# Side-chain replacements in a minibinder against a Xanthomonas protein

The target is a formylglycine-generating enzyme family protein from Xanthomonas.

Target sequence: VAAPDFTLFCQATGRCTAQAAATPELARAPVRNISLTLARAYLRWLTIGSGGWRYRLPSDAEWLHAAQAASNWRQAEDSNCVPPNASAGDAARAPVSARGRDANPWGLINLTGNVWEWVSTGTGVQARGGSFSSYWSDCTVQASRADNGSAQPDVGLRVLRELP

Starting binder sequence: MIKPLQFVQGENAVVIPLKPDGTSGAATIPADLTPEEARALMVKKLREHLTDIFTEEEIKEFENQ

In silico complex, binder last:
Amino acid sequence: VAAPDFTLFCQATGRCTAQAAATPELARAPVRNISLTLARAYLRWLTIGSGGWRYRLPSDAEWLHAAQAASNWRQAEDSNCVPPNASAGDAARAPVSARGRDANPWGLINLTGNVWEWVSTGTGVQARGGSFSSYWSDCTVQASRADNGSAQPDVGLRVLRELP
Amino acid sequence: MIKPLQFVQGENAVVIPLKPDGTSGAATIPADLTPEEARALMVKKLREHLTDIFTEEEIKEFENQ
Repeated sequence: VAAPDFTLFCQATGRCTAQAAATPELARAPVRNISLTLARAYLRWLTIGSGGWRYRLPSDAEWLHAAQAASNWRQAEDSNCVPPNASAGDAARAPVSARGRDANPWGLINLTGNVWEWVSTGTGVQARGGSFSSYWSDCTVQASRADNGSAQPDVGLRVLRELP
Repeated sequence: MIKPLQFVQGENAVVIPLKPDGTSGAATIPADLTPEEARALMVKKLREHLTDIFTEEEIKEFENQ
């Protein structure tokens, strides 16, 4: 979910303040620093406004299935992660706008790196894919992390929709 | 029965039609479709591009949901 798309929700409902883009290059950077409670409110808002779609988080199995794409694909070459030769403590790191150069075999972009993506585990979540703060070797489709749904600077979401 | 997973990605949705046994393919459709329009286009994509994975009987079952 790009920050501008989430901003429409904030403006329409008053439940949050907009996330400002620092530069035009970052204008489509993923939303971050939102709680799971707020993210679920966003998904309900999308559902109500869609005219028949149901929006939700992917399950862990659904995310992994889509990311693997019936193949051995593991990592995008343009993943925004800590590069192999860089210090993980570099304070300048932030998410960037998604780029489509290294989509997986099914055309999904930005699955690895940039921000962790929530996946549902019943009533809770885990995080998938790694982020701009993850070391390159940990920035793969297999990356998973326990998560309590608190707002975090490197965690966002990808949405799944269902036919009624 | 086919269960289509749809990941919204900008102006498109990546559709991943999933069989109960876990077999799947993928297709892309516009994101701005109604559910009825999306179902019709997915049926067309299944018949044209994923015939090696899905039978006509499975596609007809999905179409009639």

All structures and binding effects described here are predicted by computation, not measured.

## 1. Positions 9 and 22

With tyrosine in place of Gln9 and serine in place of Gly22, the starting design is predicted to remain by far the better binder. Gln9, on the binder's first strand, hydrogen-bonds to the target's Arg158 and to the backbone of Gly107 and Ile109. Tyrosine keeps only packing against Ile109. Position 22 grazes the target in either form, so the missing hydrogen bonds are the likelier cause.

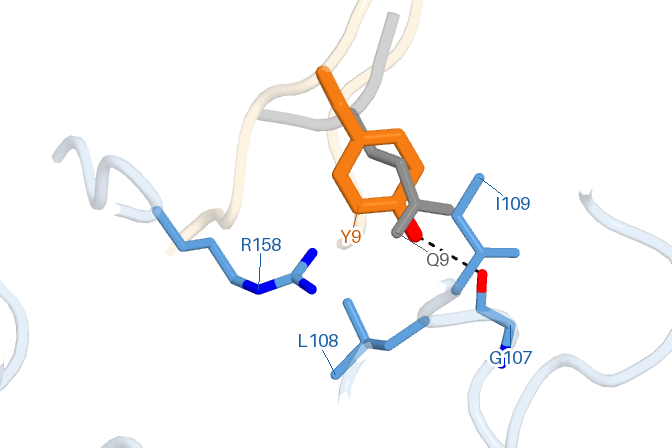
Tyrosine in place of Gln9 near the target's Gly107, Leu108, Ile109 and Arg158, with the old side chain gray, the new orange and target residues blue. Here and below, any dashes link polar atoms that lie close in one sampled model; the discussion ignores those that don't recur across predictions.

## 2. Position 39

For glycine in place of Arg39, we expect weaker binding than the working design's, still the starting sequence. Arg39, in the first helix, brushes the target's Leu163 and Pro164. Glycine makes no lasting contact, and the binder's Met42 also leaves Leu163. Glycine's flexibility may loosen the helix.

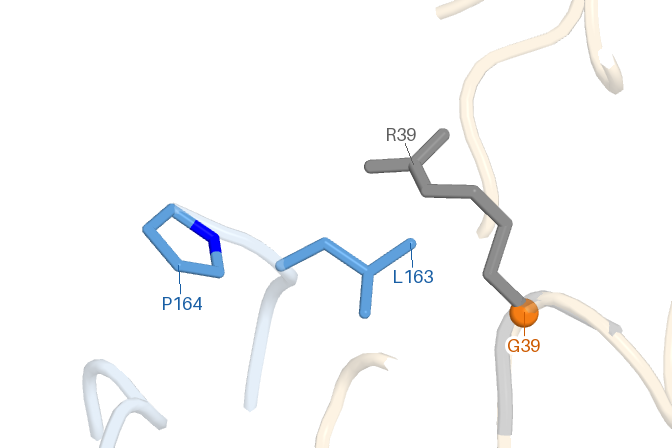
Glycine in place of Arg39, with the target's Leu163 and Pro164.

## 3. Positions 9 and 29

If leucine replaces Gln9 and glutamine replaces Ile29, predicted binding weakens sharply. The variant cannot be placed reliably on the target, so its contacts are unknown. Leucine cannot form the side-chain hydrogen bonds of Gln9, although Ile29, which lies on the third strand and skims the target's Arg161, may also matter.

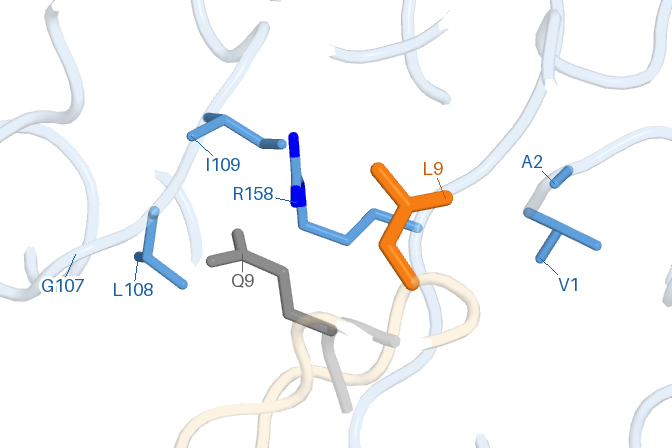
Leucine in place of Gln9, with the target's Val1, Ala2, Gly107, Leu108, Ile109 and Arg158.

## 4. Positions 5 and 16

Serine in place of Leu5 and threonine in place of Ile16 leave the working design far ahead in predicted binding. Again, no trustworthy binding arrangement emerges. Leu5 originally rests on the target's Glu62 and Leu160, and Ile16, on the second strand, on Ala66 and Trp106. Smaller, polar side chains probably cover this largely hydrophobic surface poorly.

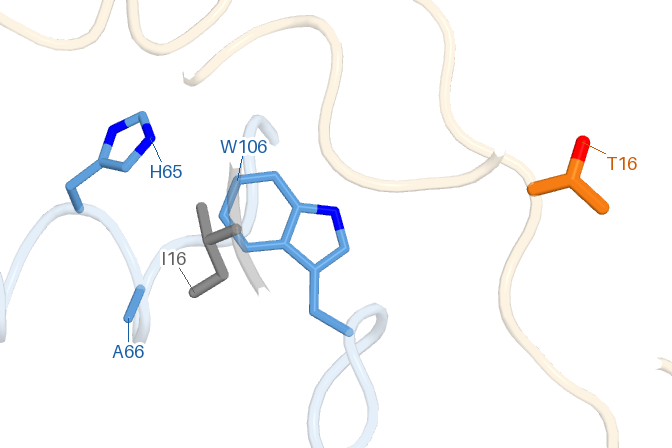
Threonine in place of Ile16, laid onto the earlier design's pose beside the target's His65, Ala66 and Trp106.

## 5. Positions 6 and 9

With tyrosine in place of Gln6 and leucine in place of Gln9, we expect weaker binding than the working design's. Tyr6 keeps the backbone pairing with the target's Arg161 and reaches Leu163, but loses glutamine's additional hydrogen bond to Arg161. Leu9 merely packs against Leu108, and the binder's Val8 loses its backbone bond to Val159. Extra packing apparently fails to offset these polar losses.

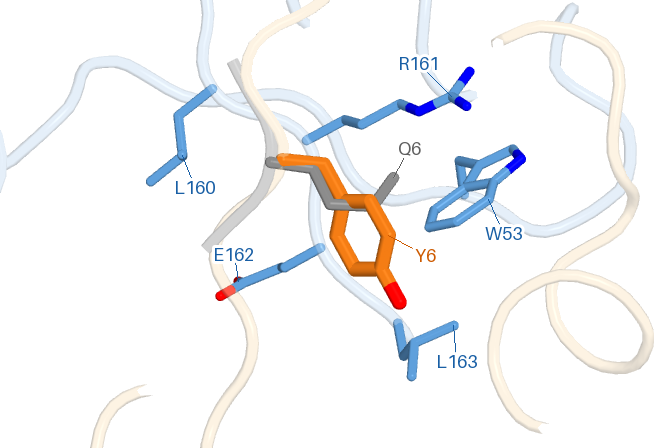
Tyrosine in place of Gln6, with the target's Trp53, Leu160, Arg161, Glu162 and Leu163.

## 6. Position 24

If phenylalanine is introduced in place of Ser24, predicted binding stays about the same. Serine, on the third strand, lies against the target's His65 and Trp106, whereas the ring finds no steady partner. The serine contacts seem dispensable, and the working design is retained.

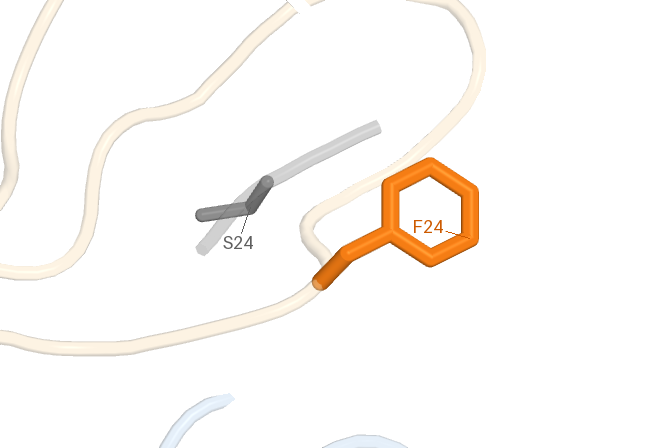
Phenylalanine in place of Ser24, with the old binder laid onto the new pose and no target residue close enough to draw.

## 7. Position 22

Aspartate in place of Gly22 is predicted to roughly match the working design. Glycine only grazes the target's His65, and aspartate has no regular contact, which probably explains why the charge is tolerated. The replacement is not kept.

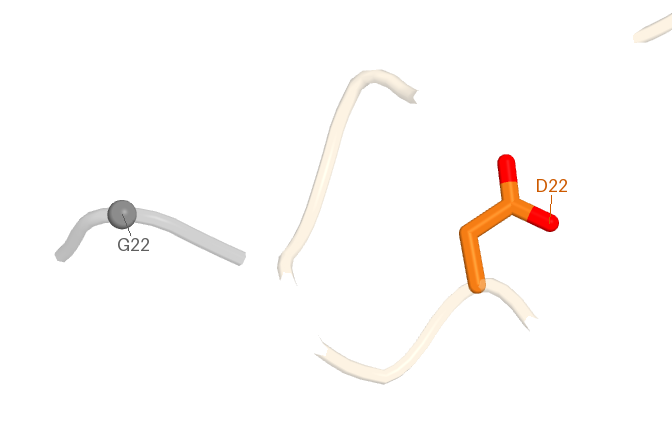
Aspartate in place of Gly22, with the old binder laid onto the new pose and no target residue within drawing range.

## 8. Position 62

For leucine in place of the binder's Phe62, we expect binding on par with the working design's. Position 62, in the second helix, loses contact with the target's Leu163, as does the binder's Met42. The binder's Pro4 and Arg39 now pack there, perhaps compensating. Phe62 stays.

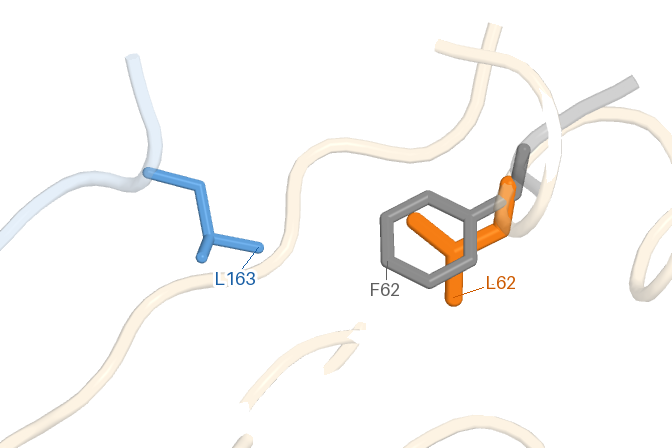
Leucine in place of the binder's Phe62, with the target's Leu163.

## 9. Positions 24 and 33

If leucine replaces Ser24 and asparagine replaces Leu33, modelled binding weakens. Leu24 gives up the target's His65 and Trp106, while Asn33, in a loop, keeps the backbone bond to Trp53 and adds a hydrogen bond to Arg161. Because phenylalanine loses the same position 24 contacts without evident cost, suspicion falls on Asn33, though the contacts do not explain why.

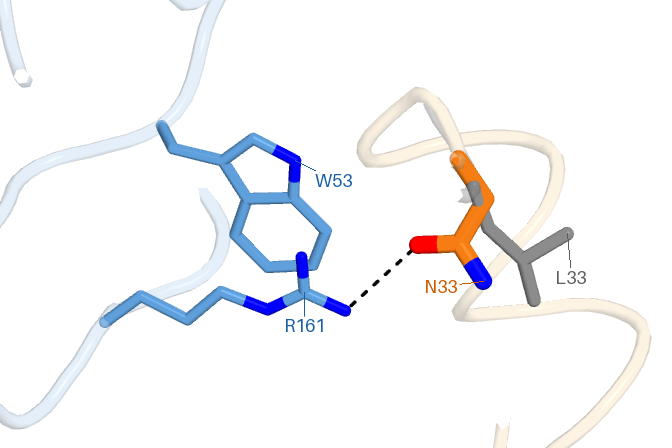
Asparagine in place of Leu33, with the target's Trp53 and Arg161.

## 10. Positions 11 and 13

With aspartate in place of Glu11 and valine in place of Ala13, the working design is predicted to be outperformed. Neither acid at loop position 11 holds on to the target. Valine, which suits a strand, turns alanine's glancing contact with the target's Arg161 into packing. This may help, but the two effects cannot be separated. Both replacements enter the working design.

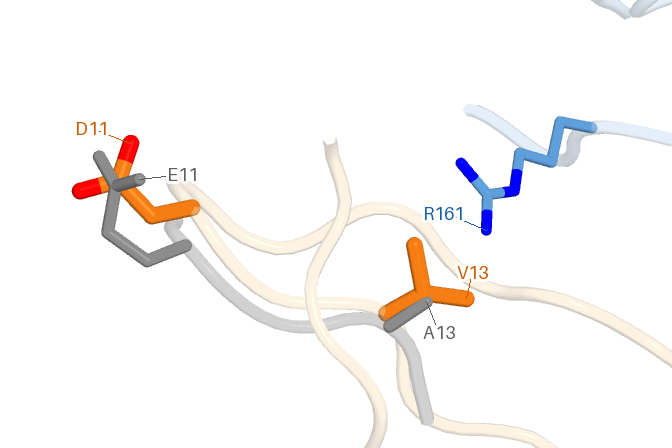
Valine in place of Ala13 and aspartate in place of Glu11, with the target's Arg161.

## 11. Position 46

For methionine in place of Leu46, we expect stronger binding than the working design's. Neither side chain, in the first helix, maintains contact with the target. Elsewhere, the binder's Lys3 gains a salt bridge to the target's Glu62, while also approaching the like-charged Arg56. The benefit is presumably indirect, and Met46 is carried forward.

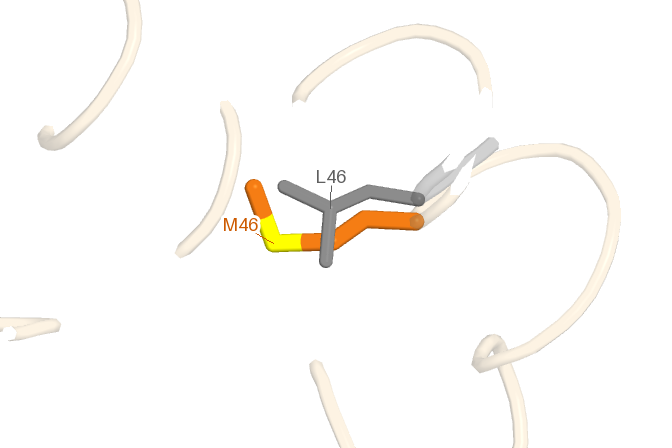
Methionine in place of Leu46, with no target residue near enough to draw.

## 12. Position 7

If tryptophan is introduced in place of Phe7, predicted binding falls steeply. Phenylalanine sits among the target's Pro58, Ala66, Leu108, Arg158 and Leu160. Tryptophan keeps these neighbours and adds Glu62 and Trp63, while the binder's Leu18 loses the target's His65. The larger ring probably overfills the pocket.

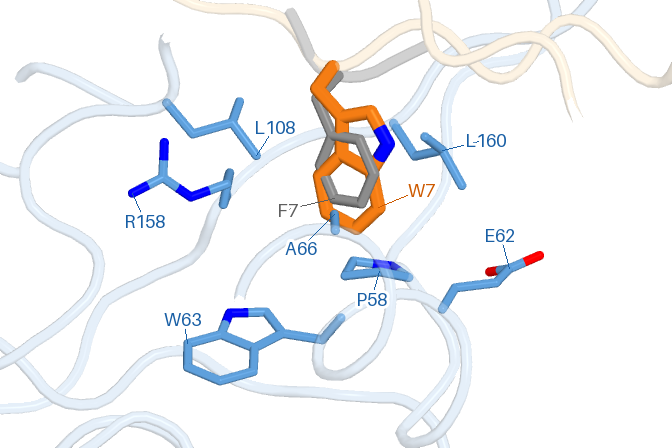
Tryptophan in place of Phe7, with the target's Pro58, Glu62, Trp63, Ala66, Leu108, Arg158 and Leu160.

## 13. Positions 17 and 31

Phenylalanine in place of both Pro17 and Ala31 is predicted to outperform the working design. Position 17 has no persistent target contact before or after. Phe31 keeps the loop's backbone bond to the target's Arg161 and adds packing against Tyr55, a plausible but unisolated source of the gain. Both replacements are kept, although the binder's Val13 no longer packs on Arg161.

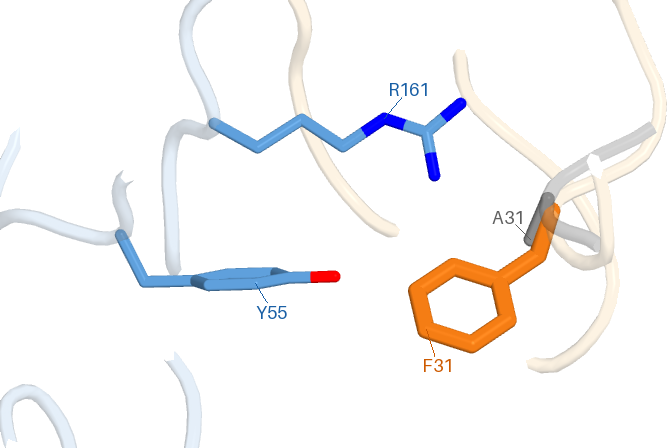
Phenylalanine in place of Ala31, with the target's Tyr55 and Arg161.

## 14. Positions 16 and 22

With tryptophan in place of Ile16 and threonine in place of Gly22, we expect much weaker binding than the working design's. Trp16 extends beyond the target's Ala66 and Trp106 to Glu62 and Leu160, and the binder's Lys3 loses its salt bridge. Position 22 remains marginal and tolerates aspartate, so crowding at position 16 is the likelier explanation.

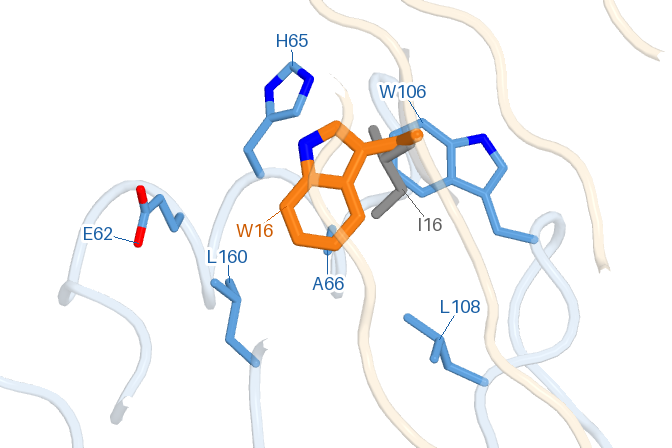
Tryptophan in place of Ile16, with the target's Glu62, His65, Ala66, Trp106, Leu108 and Leu160.

## 15. Positions 5 and 29

If glutamine replaces Leu5 and methionine replaces Ile29, predicted binding weakens. Leucine packs against the target's Glu62, whereas glutamine only skims Glu62 and His65, and the binder's Lys3 salt bridge disappears. Met29 loses a slight contact with the target's Arg161. As with serine, a polar residue may fit position 5 poorly, though both variants concerned also alter an isoleucine.

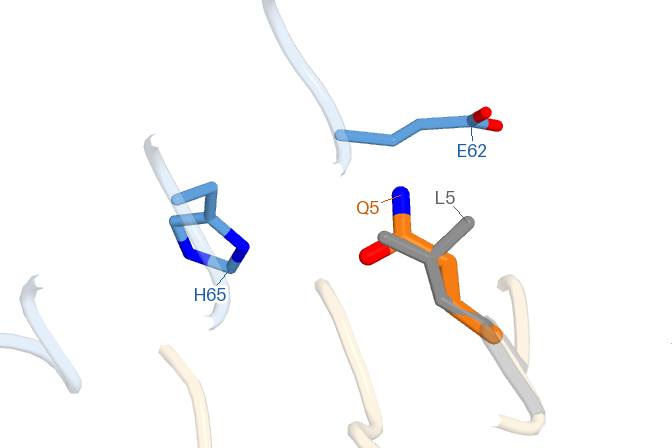
Glutamine in place of Leu5, with the target's Glu62 and His65.

## 16. Positions 7 and 31

Valine in place of Phe7 and aspartate in place of Phe31 leave the working design the better predicted binder. Valine no longer reaches the target's Pro58 and Ala66, and aspartate keeps the backbone bond to Arg161 but loses Tyr55. An underfilled pocket, the missing aromatic contact or the renewed loss of the Lys3 salt bridge could each contribute.

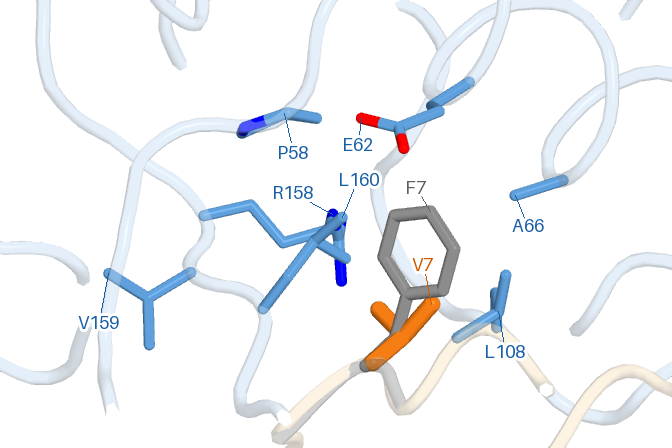
Valine in place of Phe7, with the target's Pro58, Glu62, Ala66, Leu108, Arg158, Val159 and Leu160.

## 17. Positions 6 and 33

For tyrosine in place of Gln6 and threonine in place of Leu33, we expect weaker binding than the working design's. Tyr6 again forfeits a hydrogen bond to the target's Arg161, while Thr33 preserves the backbone bond to Trp53. The binder's Phe31 leaves the target's Tyr55, and the Lys3 salt bridge is lost. Either replacement may be responsible.

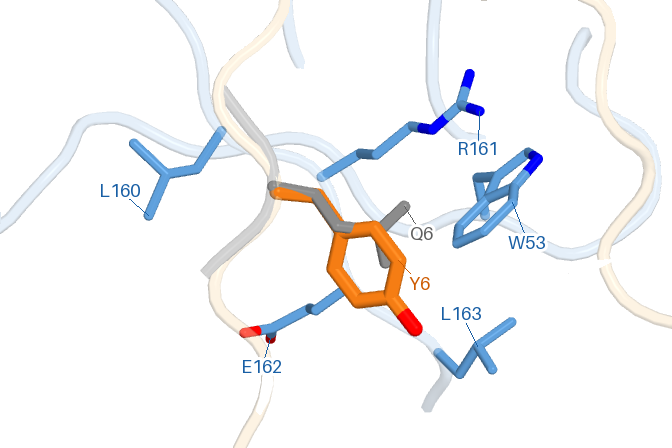
Tyrosine in place of Gln6, with the target's Trp53, Leu160, Arg161, Glu162 and Leu163.

## The final design and the target's preferences

The best design is variant 13, which carries Asp11, Val13, Phe17, Phe31 and Met46. It is predicted to bind far better than the starting design, with a confidently modelled interface.

Final binder sequence: MIKPLQFVQGDNVVVIFLKPDGTSGAATIPFDLTPEEARALMVKKMREHLTDIFTEEEIKEFENQ

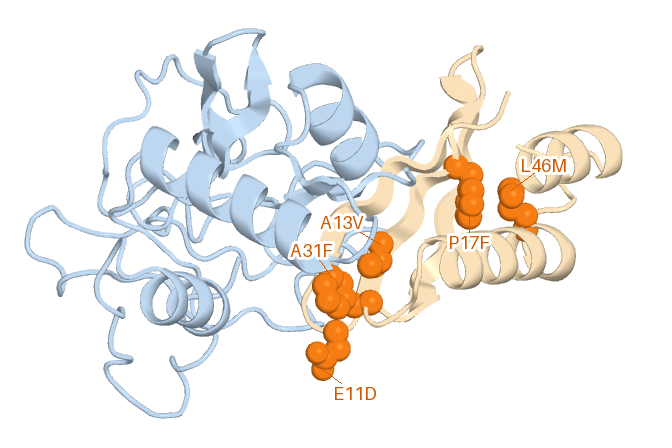
The final complex, with the target pale blue, the binder pale orange and side chains that differ from the start as orange spheres.

The predictions favor an interface built on the binder's first strand, with Gln6 and Val8 pairing through their backbones with the target's Arg161 and Val159. Glutamine appears suited to positions 6 and 9, where it adds hydrogen bonds to the target's Arg161 and to Gly107, Ile109 and Arg158, respectively. Position 7 favors phenylalanine, and positions 5 and 16 appear to need medium-sized aliphatic side chains. Leucine at 33, an aromatic ring at 31 against the target's Tyr55 and methionine at 46 complete the preferred pattern, while positions 22, 24 and 62 show some tolerance.

The predictions argue against tryptophan at position 7 and glycine at 39. Less certainly, since these replacements come in pairs, they disfavor tyrosine or leucine in place of the bonding glutamines, polar residues at 5, 16 or 33, valine at 7 and tryptophan at 16. On this target, fit and preserved hydrogen bonds seem to matter more than added bulk.